The target is a DUF4166 domain-containing protein from Armatimonadota.

Target sequence, possibly a single domain of the protein: MEPSVFRSLLGPQLDEVGGALRRFSDVPQSAEGSLTVTHHPGRMARFFIKILKLPAAGTLLPTRIAVQSNPQREIWQRSIGRSRLRTQHRAVGTYLEERVGLFRFLHQIYVENGAMKYHQEKVFLLGIPLPHTFSPIIDATASGDEKGWELDLTVSCPRCGPICQYKGWIEPK

Starting nanobody, numbered sequentially along the chain: QVQLVESGGGLVQAGGSLRLSCAASGFQSNKYRIYWYRQAPGKEREWVAAIYLEDGTAEYADSVKGRFTISRDNAKNTVYLQMNSLKPEDTAVYYCYVVDDKEYWGQGTQVTVSA

Predicted structure:
């Protein structure tokens, strides 16, 4: 079968990732767990949370991931508490492209010491590139064992500092 | 349960240095990002610095870059904020902050920088 977006971008690096996350990344289908979502303090953080429609804050919110693949892209449906998010993923050159509503994100993904890492490099709104200094930058680290993985994802702005954080444990179904 | 205790605050003259400590306990691993925030009188809490405990990756607010250094000693479960070239505008209560099962704030330590 055709490789996943993760396998396409990471190649042999994905083999260094711990059990459950590696298997899920090779054949993304479904996962569940819990994430604590926090909104960092500050006026600019509140602004970005509203504009990006980031999930409501909450402790150990029930989290579900469902992925459906077609030849052109992966469709990711995530629920975190009452918040639902549908995104489209594909490989574009060396980037993971993620489309969310009117936003288009280009992420670098890589593996370091067995952990999968994401760094958002470019964001476009309505096709117009946002300047880096005022862009929402996504950084994530995922690592785990044979049962599941821990996710630590932050949204920040270079000028404004931290905006939002998701942290918790996820297992494939 | 996570507990955060700040120490090392005090009164210092402009141009001086101070080292803050955040004793952090209750973690099951080093997969946490620890933040320093500060709050001056009449102002909102603002971010100062952050460090990821596992790999030591550090980030800083523009206002403190080049003057402040965040570091960690995982064996002692402590995060440090070395503050050099202090200015009166650095006067604030300094807090450490972490997210685990929920958000946790320390009680804060006062830093006062006199002219």
């Amino acid at each position: 079968m055709e490789p996943s977006v993760f396998r396409s971008l990471l190649g042999p690096q994905l083999d260094e990732v711990g059990g459950a996350l590696r298997r899920f990344s090779d054949v993304p289908q479904s996962a569940e767990g819990s994430l604590t979502v926090t909104h960092h303090p500050g006026r600019m953080a509140r602004f970005f949370i509203k504009i990006l429609k980031l999930p409501a804050a909450g402790t150990l919110l029930p989290t579900r991931i469902a992925v459906q693949s077609n030849p052109q892209r992966e469709i990711w449906q995530r629920s975190i508490g009452r918040s639902r998010l549908r995104t489209q993923h594909r490989a574009v050159g060396t980037y993971l492209e993620e489309r969310v509503g009117l936003f288009r994100f280009l992420h670098q993904i890589y593996v370091e010491n067995g952990a999968m890492k994401y760094h958002q490099e470019k964001v476009f709104l309505l096709g117009i590139p946002l300047p880096h200094t005022f862009s929402p930058i996504i950084d994530a680290t995922a690592s785990g064992d044979e049962k599941g993985w821990e996710l630590d994802l932050t949204v920040s702005c270079p000028r404004c500092g931290p905006i939002c954080q998701y942290k918790g444990w996820i297992e494939p179904k | 349960q996570v507990q955060l205790v700040e120490s090392g605050g005090g009164l210092v003259q402009a141009g001086g240095s101070l080292r803050l400590s955040c004793a952090a306990s209750g973690f099951q691993s080093n997969k946490y990002r620890i933040y320093w925030y500060r709050q001056a009188p009449g102002k909102e809490r603002e971010w100062v610095a952050a460090i990821y405990l596992e790999d030591g990756t550090a980030e800083y607010a523009d206002s403190v870059k080049g003057r402040f250094t965040i570091s960690r000693d995982n064996a002692k479960n402590t995060v440090y904020l070395q503050m050099n070239s202090l200015k009166p505008e650095d006067t604030a209560v300094y807090y450490c902050y972490v997210v685990d099962d929920k958000e946790y704030w320390g009680q804060g330590t006062q830093v006062t920088v006199s002219a």

Every structure here is predicted, and every binding outcome is computed from those structures rather than measured.

The first candidate puts leucine in place of Tyr32 in CDR1, and the binder's predicted hold on the target is about unchanged. Tyrosine lies against the target's Lys167, whereas leucine only grazes that residue and Asp152. A few contacts elsewhere also lapse, including the salt bridge from the binder's Asp55 to the target's Lys117, at little apparent cost. The starting design remains the template, the best so far.

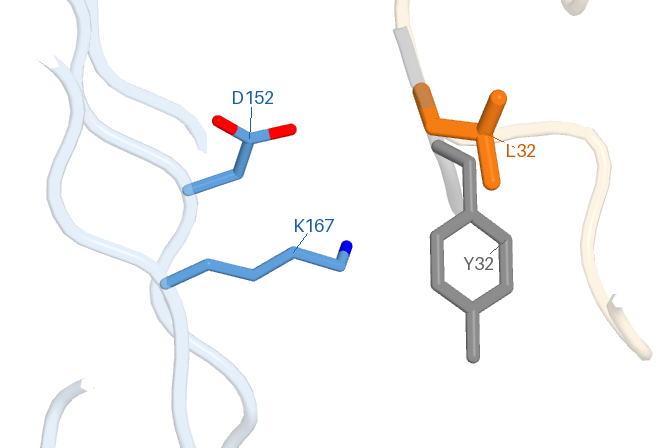
Leucine (orange) in place of Tyr32 (gray), with the target's Asp152 and Lys167 in blue. These views use one predicted model apiece and draw its polar contacts as dashes; only those that persist from model to model count as bonds in the text.

Threonine in place of Tyr35 in CDR1 is predicted to be highly unfavorable for binding. Tyrosine rests against the target's His40 and Pro162 and hydrogen-bonds to its Gln165. The variant cannot be placed with confidence. Threonine also has a hydroxyl, but probably lacks the reach and flat surface to serve those partners.

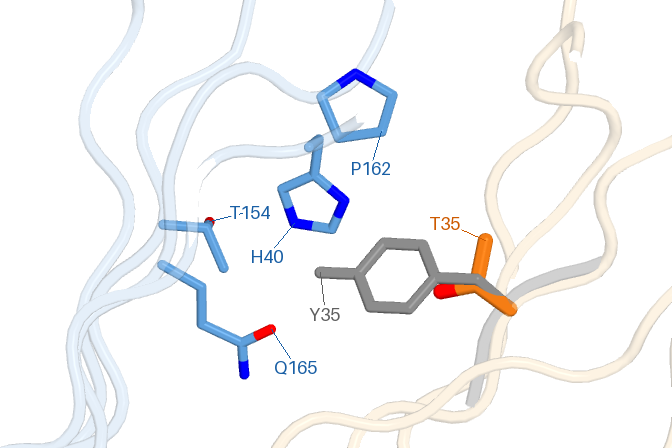
Threonine in place of Tyr35, laid onto the template's pose, with target residues His40, Thr154, Pro162 and Gln165.

The candidate with asparagine in place of Asp101 in CDR3 has a far looser predicted grip than the template. Aspartate leans on the target's Leu60 and makes a backbone hydrogen bond with its Thr36. Nearly isosteric asparagine could in principle do both, so these contacts do not explain why no reliable pose emerges.

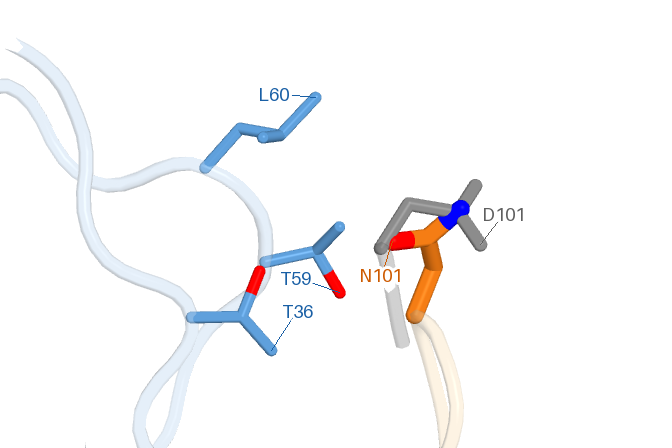
Asparagine in place of Asp101, near the target's Thr36, Thr59 and Leu60.

With glutamine in place of Tyr35, the modelled hold loosens sharply, and the pose is again uncertain. Glutamine is longer than threonine and can hydrogen-bond, but it too has no ring to set against the target's His40 and Pro162. The two swaps together suggest that a polar group alone is insufficient here.

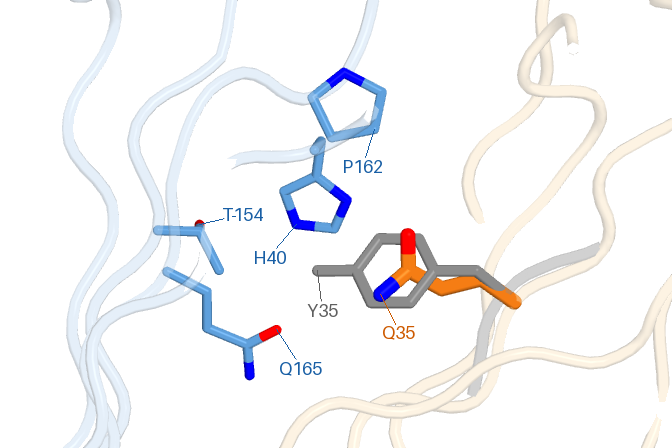
Glutamine in place of Tyr35, overlaid on the template's pose, with target residues His40, Thr154, Pro162 and Gln165.

Glutamine in place of Asp55 in CDR2, together with serine in place of Lys102 in CDR3, is predicted to be unfavorable. Asp55 pairs with the target's Lys117 but also sits near its like-charged Glu112, while Lys102 only brushes the target's Thr36 and Thr59. The variant has no dependable pose, and the cost cannot be assigned to either swap.

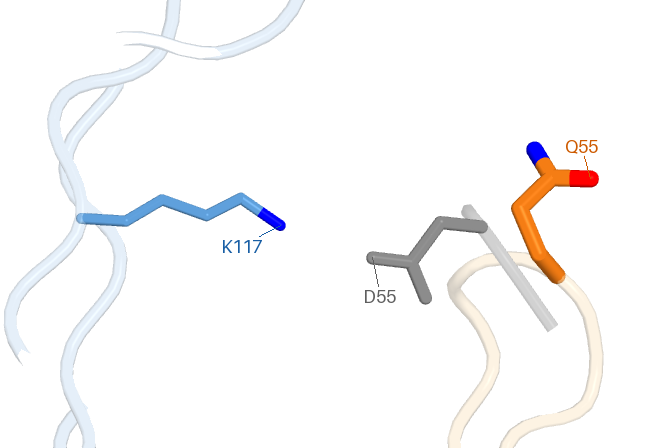
Glutamine in place of Asp55, with the target's Lys117.

With valine in place of Tyr32, the computed grip is neither clearly tighter nor looser than before. Like leucine, valine keeps only slight contact with the target's Lys167, and the hydrogen bond from the binder's Tyr35 to the target's Gln165 disappears. Neither that bond nor a ring at position 32 seems essential. The template is still the starting design.

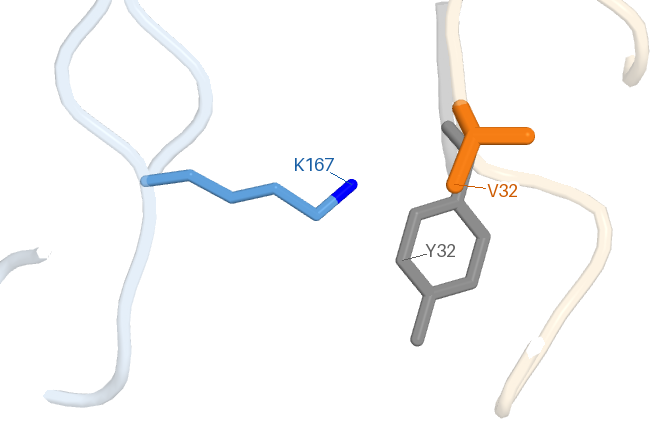
Valine in place of Tyr32, beside the target's Lys167.

With serine in place of Tyr97 and asparagine in place of Asp100, both in CDR3, the predicted hold loosens greatly. Tyr97 presses against the target's His40, and Asp100 only skims its Thr36 and Lys167. Losing the ring is a plausible cause, but the swaps come together and leave no trustworthy pose to inspect.

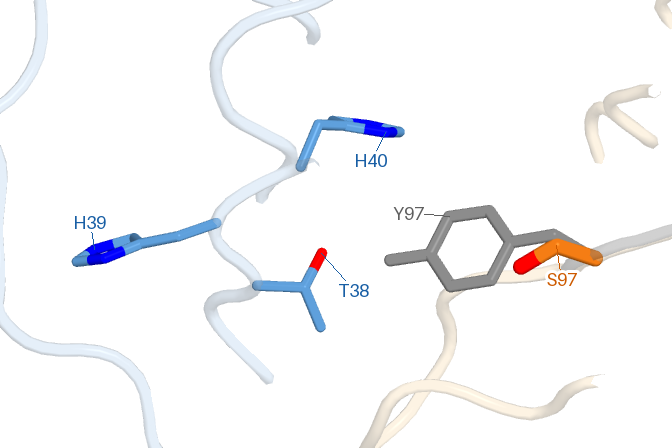
Serine in place of Tyr97, laid onto the template's pose, with the target's Thr38, His39 and His40.

Histidine in place of Lys31 in CDR1 is predicted to favor binding. It keeps lysine's hydrogen bond to the target's Ser143 and the backbone bond with Lys167, and adds packing on Thr141. The binder's Ser29 gains a hydrogen bond to the target's Glu150, although Asp55 loses its salt bridge. A compact polar ring may sit better on these strands than a flexible chain does. This candidate becomes the template.

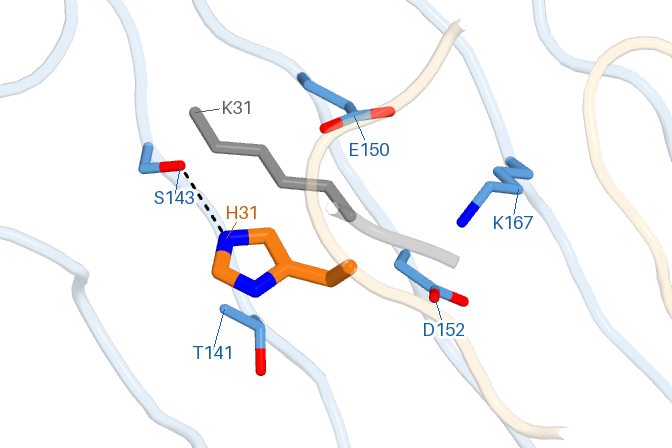
Histidine in place of Lys31, among the target's Thr141, Ser143, Glu150, Asp152 and Lys167.

The candidate with isoleucine in place of Asn30 and asparagine in place of Arg33, both in CDR1, is expected to grip far more loosely. In the template, Asn30 is only marginally in contact with the target's Glu150, and Arg33 with its Asp139, Asp152 and Thr154. Such light contacts hardly explain why the pose becomes unreliable. Removing a positive charge near the aspartates may matter, but neither swap is isolated.

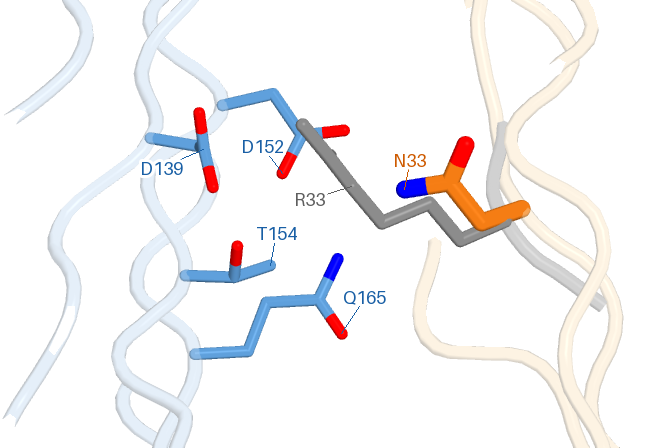
Asparagine in place of Arg33, overlaid on the template's pose, with target residues Asp139, Asp152, Thr154 and Gln165.

With tyrosine in place of Ser29 in CDR1 and asparagine in place of Tyr52 in CDR2, the predicted hold tightens. Serine hydrogen-bonds to the target's Glu150 and Lys167, while tyrosine instead lies across both and reaches Gly168. Position 52 has no consistent target contact before or after, and the binder's Tyr37 loses its hydrogen bond to the target's His40. The new packing is the likelier source of the gain, though the pair cannot prove it. Both swaps enter the template.

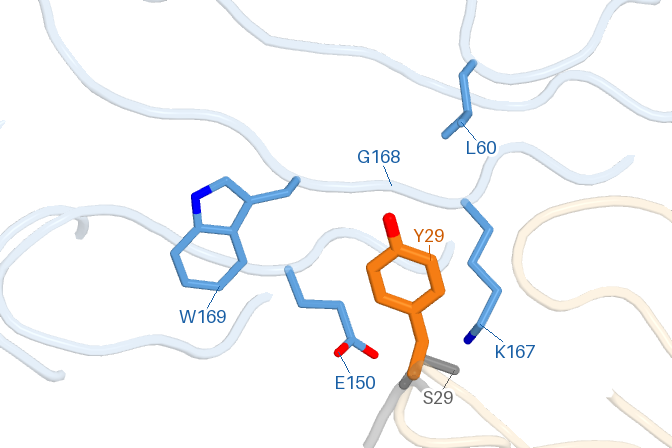
Tyrosine in place of Ser29, with the target's Leu60, Glu150, Lys167, Gly168 and Trp169.

Phenylalanine in place of Tyr97 is computed to be favorable. In the template, Tyr97 both packs against and hydrogen-bonds to the target's His40. Phenylalanine keeps the packing, and the hydrogen bond from the binder's framework Tyr37 to His40 returns. The two hydroxyls may have been competing for the same histidine. Phe97 is carried forward.

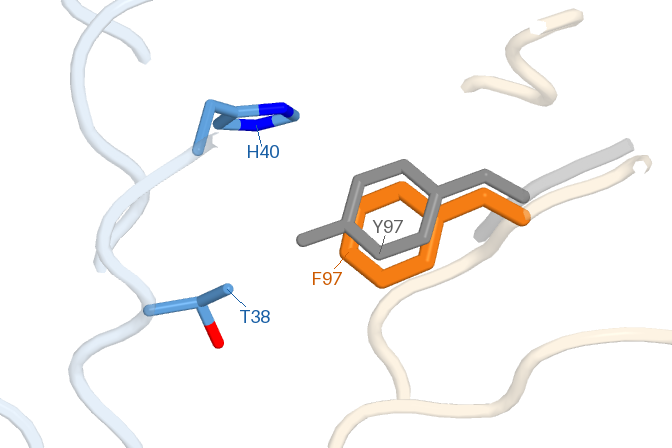
Phenylalanine in place of Tyr97, next to the target's Thr38 and His40.

With tryptophan in place of Arg33, the modelled grip is far looser than before. Arginine makes only glancing contact with the target's Asp139 and Thr154, yet the variant yields no convincing pose. Bulk alone would not cover the earlier asparagine candidate. Both remove the positive charge facing an acidic patch, which is a possible common cause.

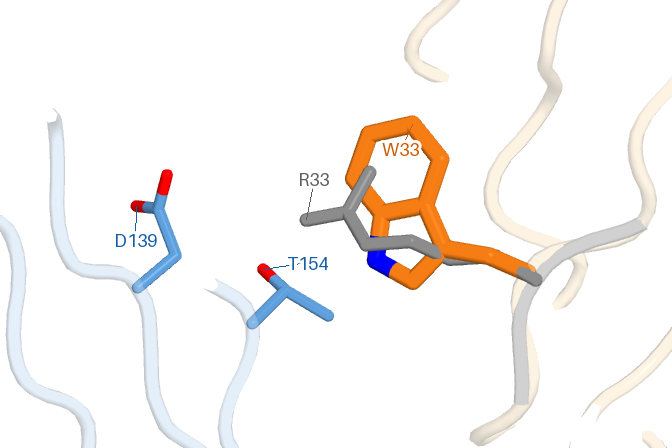
Tryptophan in place of Arg33, laid onto the template's pose, with the target's Asp139 and Thr154.

With leucine in place of Tyr29, the predicted hold loosens markedly. Tyrosine covers the target's Glu150, Lys167 and Gly168, but leucine finds no lasting contact. The binder's His31 also loses its backbone bonds with Glu150 and Lys167, and its Val99 comes off Lys167. Hydrophobicity alone seems inadequate here, and the broad ring may help seat the whole loop.

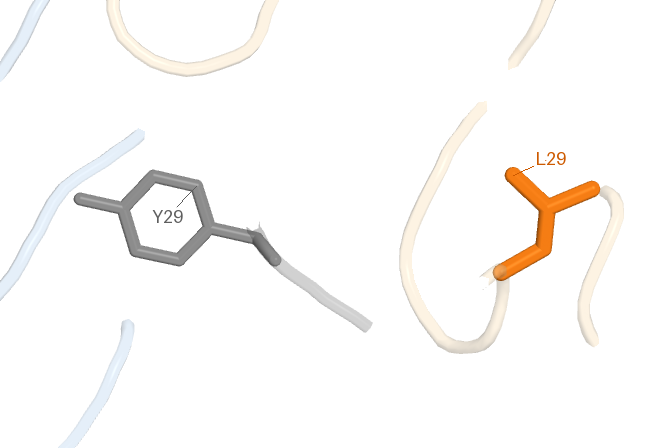
Leucine in place of Tyr29, with the template binder laid onto the new pose and no target residue close enough to draw.

Tyrosine in place of Asp100 is predicted to be strongly unfavorable. Aspartate lightly touches the target's Thr36 and Lys167, and tyrosine only grazes Lys167. The clearer change is in CDR1, where the binder's Tyr29 loses its packing on the target's Glu150, Lys167 and Gly168. The added bulk or the missing charge may disturb how the loops settle around the lysine.

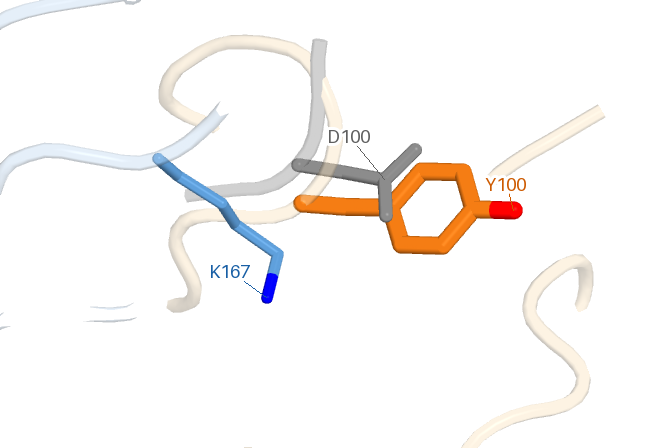
Tyrosine in place of Asp100, near the target's Lys167.

The candidate with glutamine in place of Tyr29 and asparagine in place of Asp100 has a much looser predicted grip. Glutamine scarcely reaches the target's Glu150, while asparagine keeps aspartate's faint contacts. The binder's Asn30 and His31 lose their backbone bonds with Glu150, and His31 loses its bond to the target's Ser143. This resembles the leucine result at position 29, but the lost charge at position 100 may contribute too.

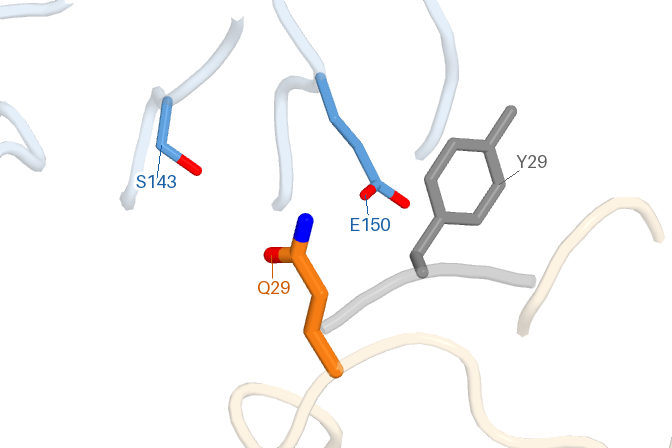
Glutamine in place of Tyr29, with the template binder laid onto the new pose, near the target's Ser143 and Glu150.

The best design is the template carrying Tyr29, His31, Asn52 and Phe97. It is predicted to bind far better than the starting nanobody, with a confidently modelled interface.

Final sequence: QVQLVESGGGLVQAGGSLRLSCAASGFQYNHYRIYWYRQAPGKEREWVAAINLEDGTAEYADSVKGRFTISRDNAKNTVYLQMNSLKPEDTAVYYCFVVDDKEYWGQGTQVTVSA

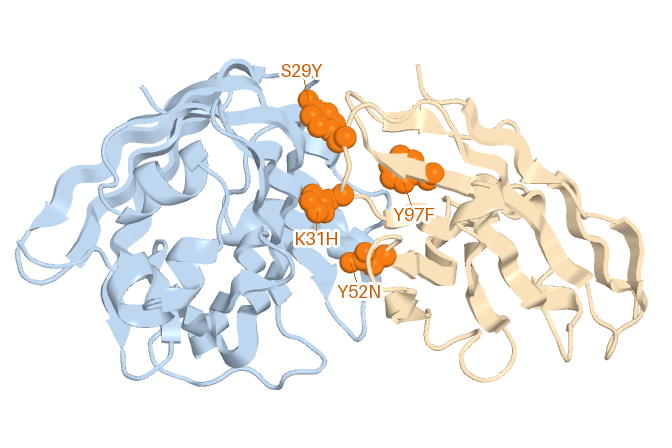
The final complex, with the target in pale blue, the binder in pale orange and the side chains that differ from the start as orange spheres.

The predictions favor rings at two patches of this target. On the strands bearing Thr141, Ser143, Glu150 and Lys167, they favor tyrosine at binder position 29 and histidine at 31, which combine packing with hydrogen bonds along CDR1. Around the target's His40, Pro41 and Pro162, they favor tyrosine at 35 and phenylalanine at 97, supported by the framework's Tyr37, Trp47 and Trp105.

The binder's Val99 and Asp101 contact the strands nearby. Its Glu44, Glu54 and Asp62 form salt bridges with the target's Arg46, Lys117 and Arg159, respectively. Those bridges, Val99 and the framework rings are seen in the model but untested by swaps.

Position 32 tolerates leucine or valine without gain. The predictions disfavor giving up the ring at 29 or 35, and they favor keeping Arg33, Asp100 and Asp101, whose modest contacts understate the predicted cost of the swaps tried there.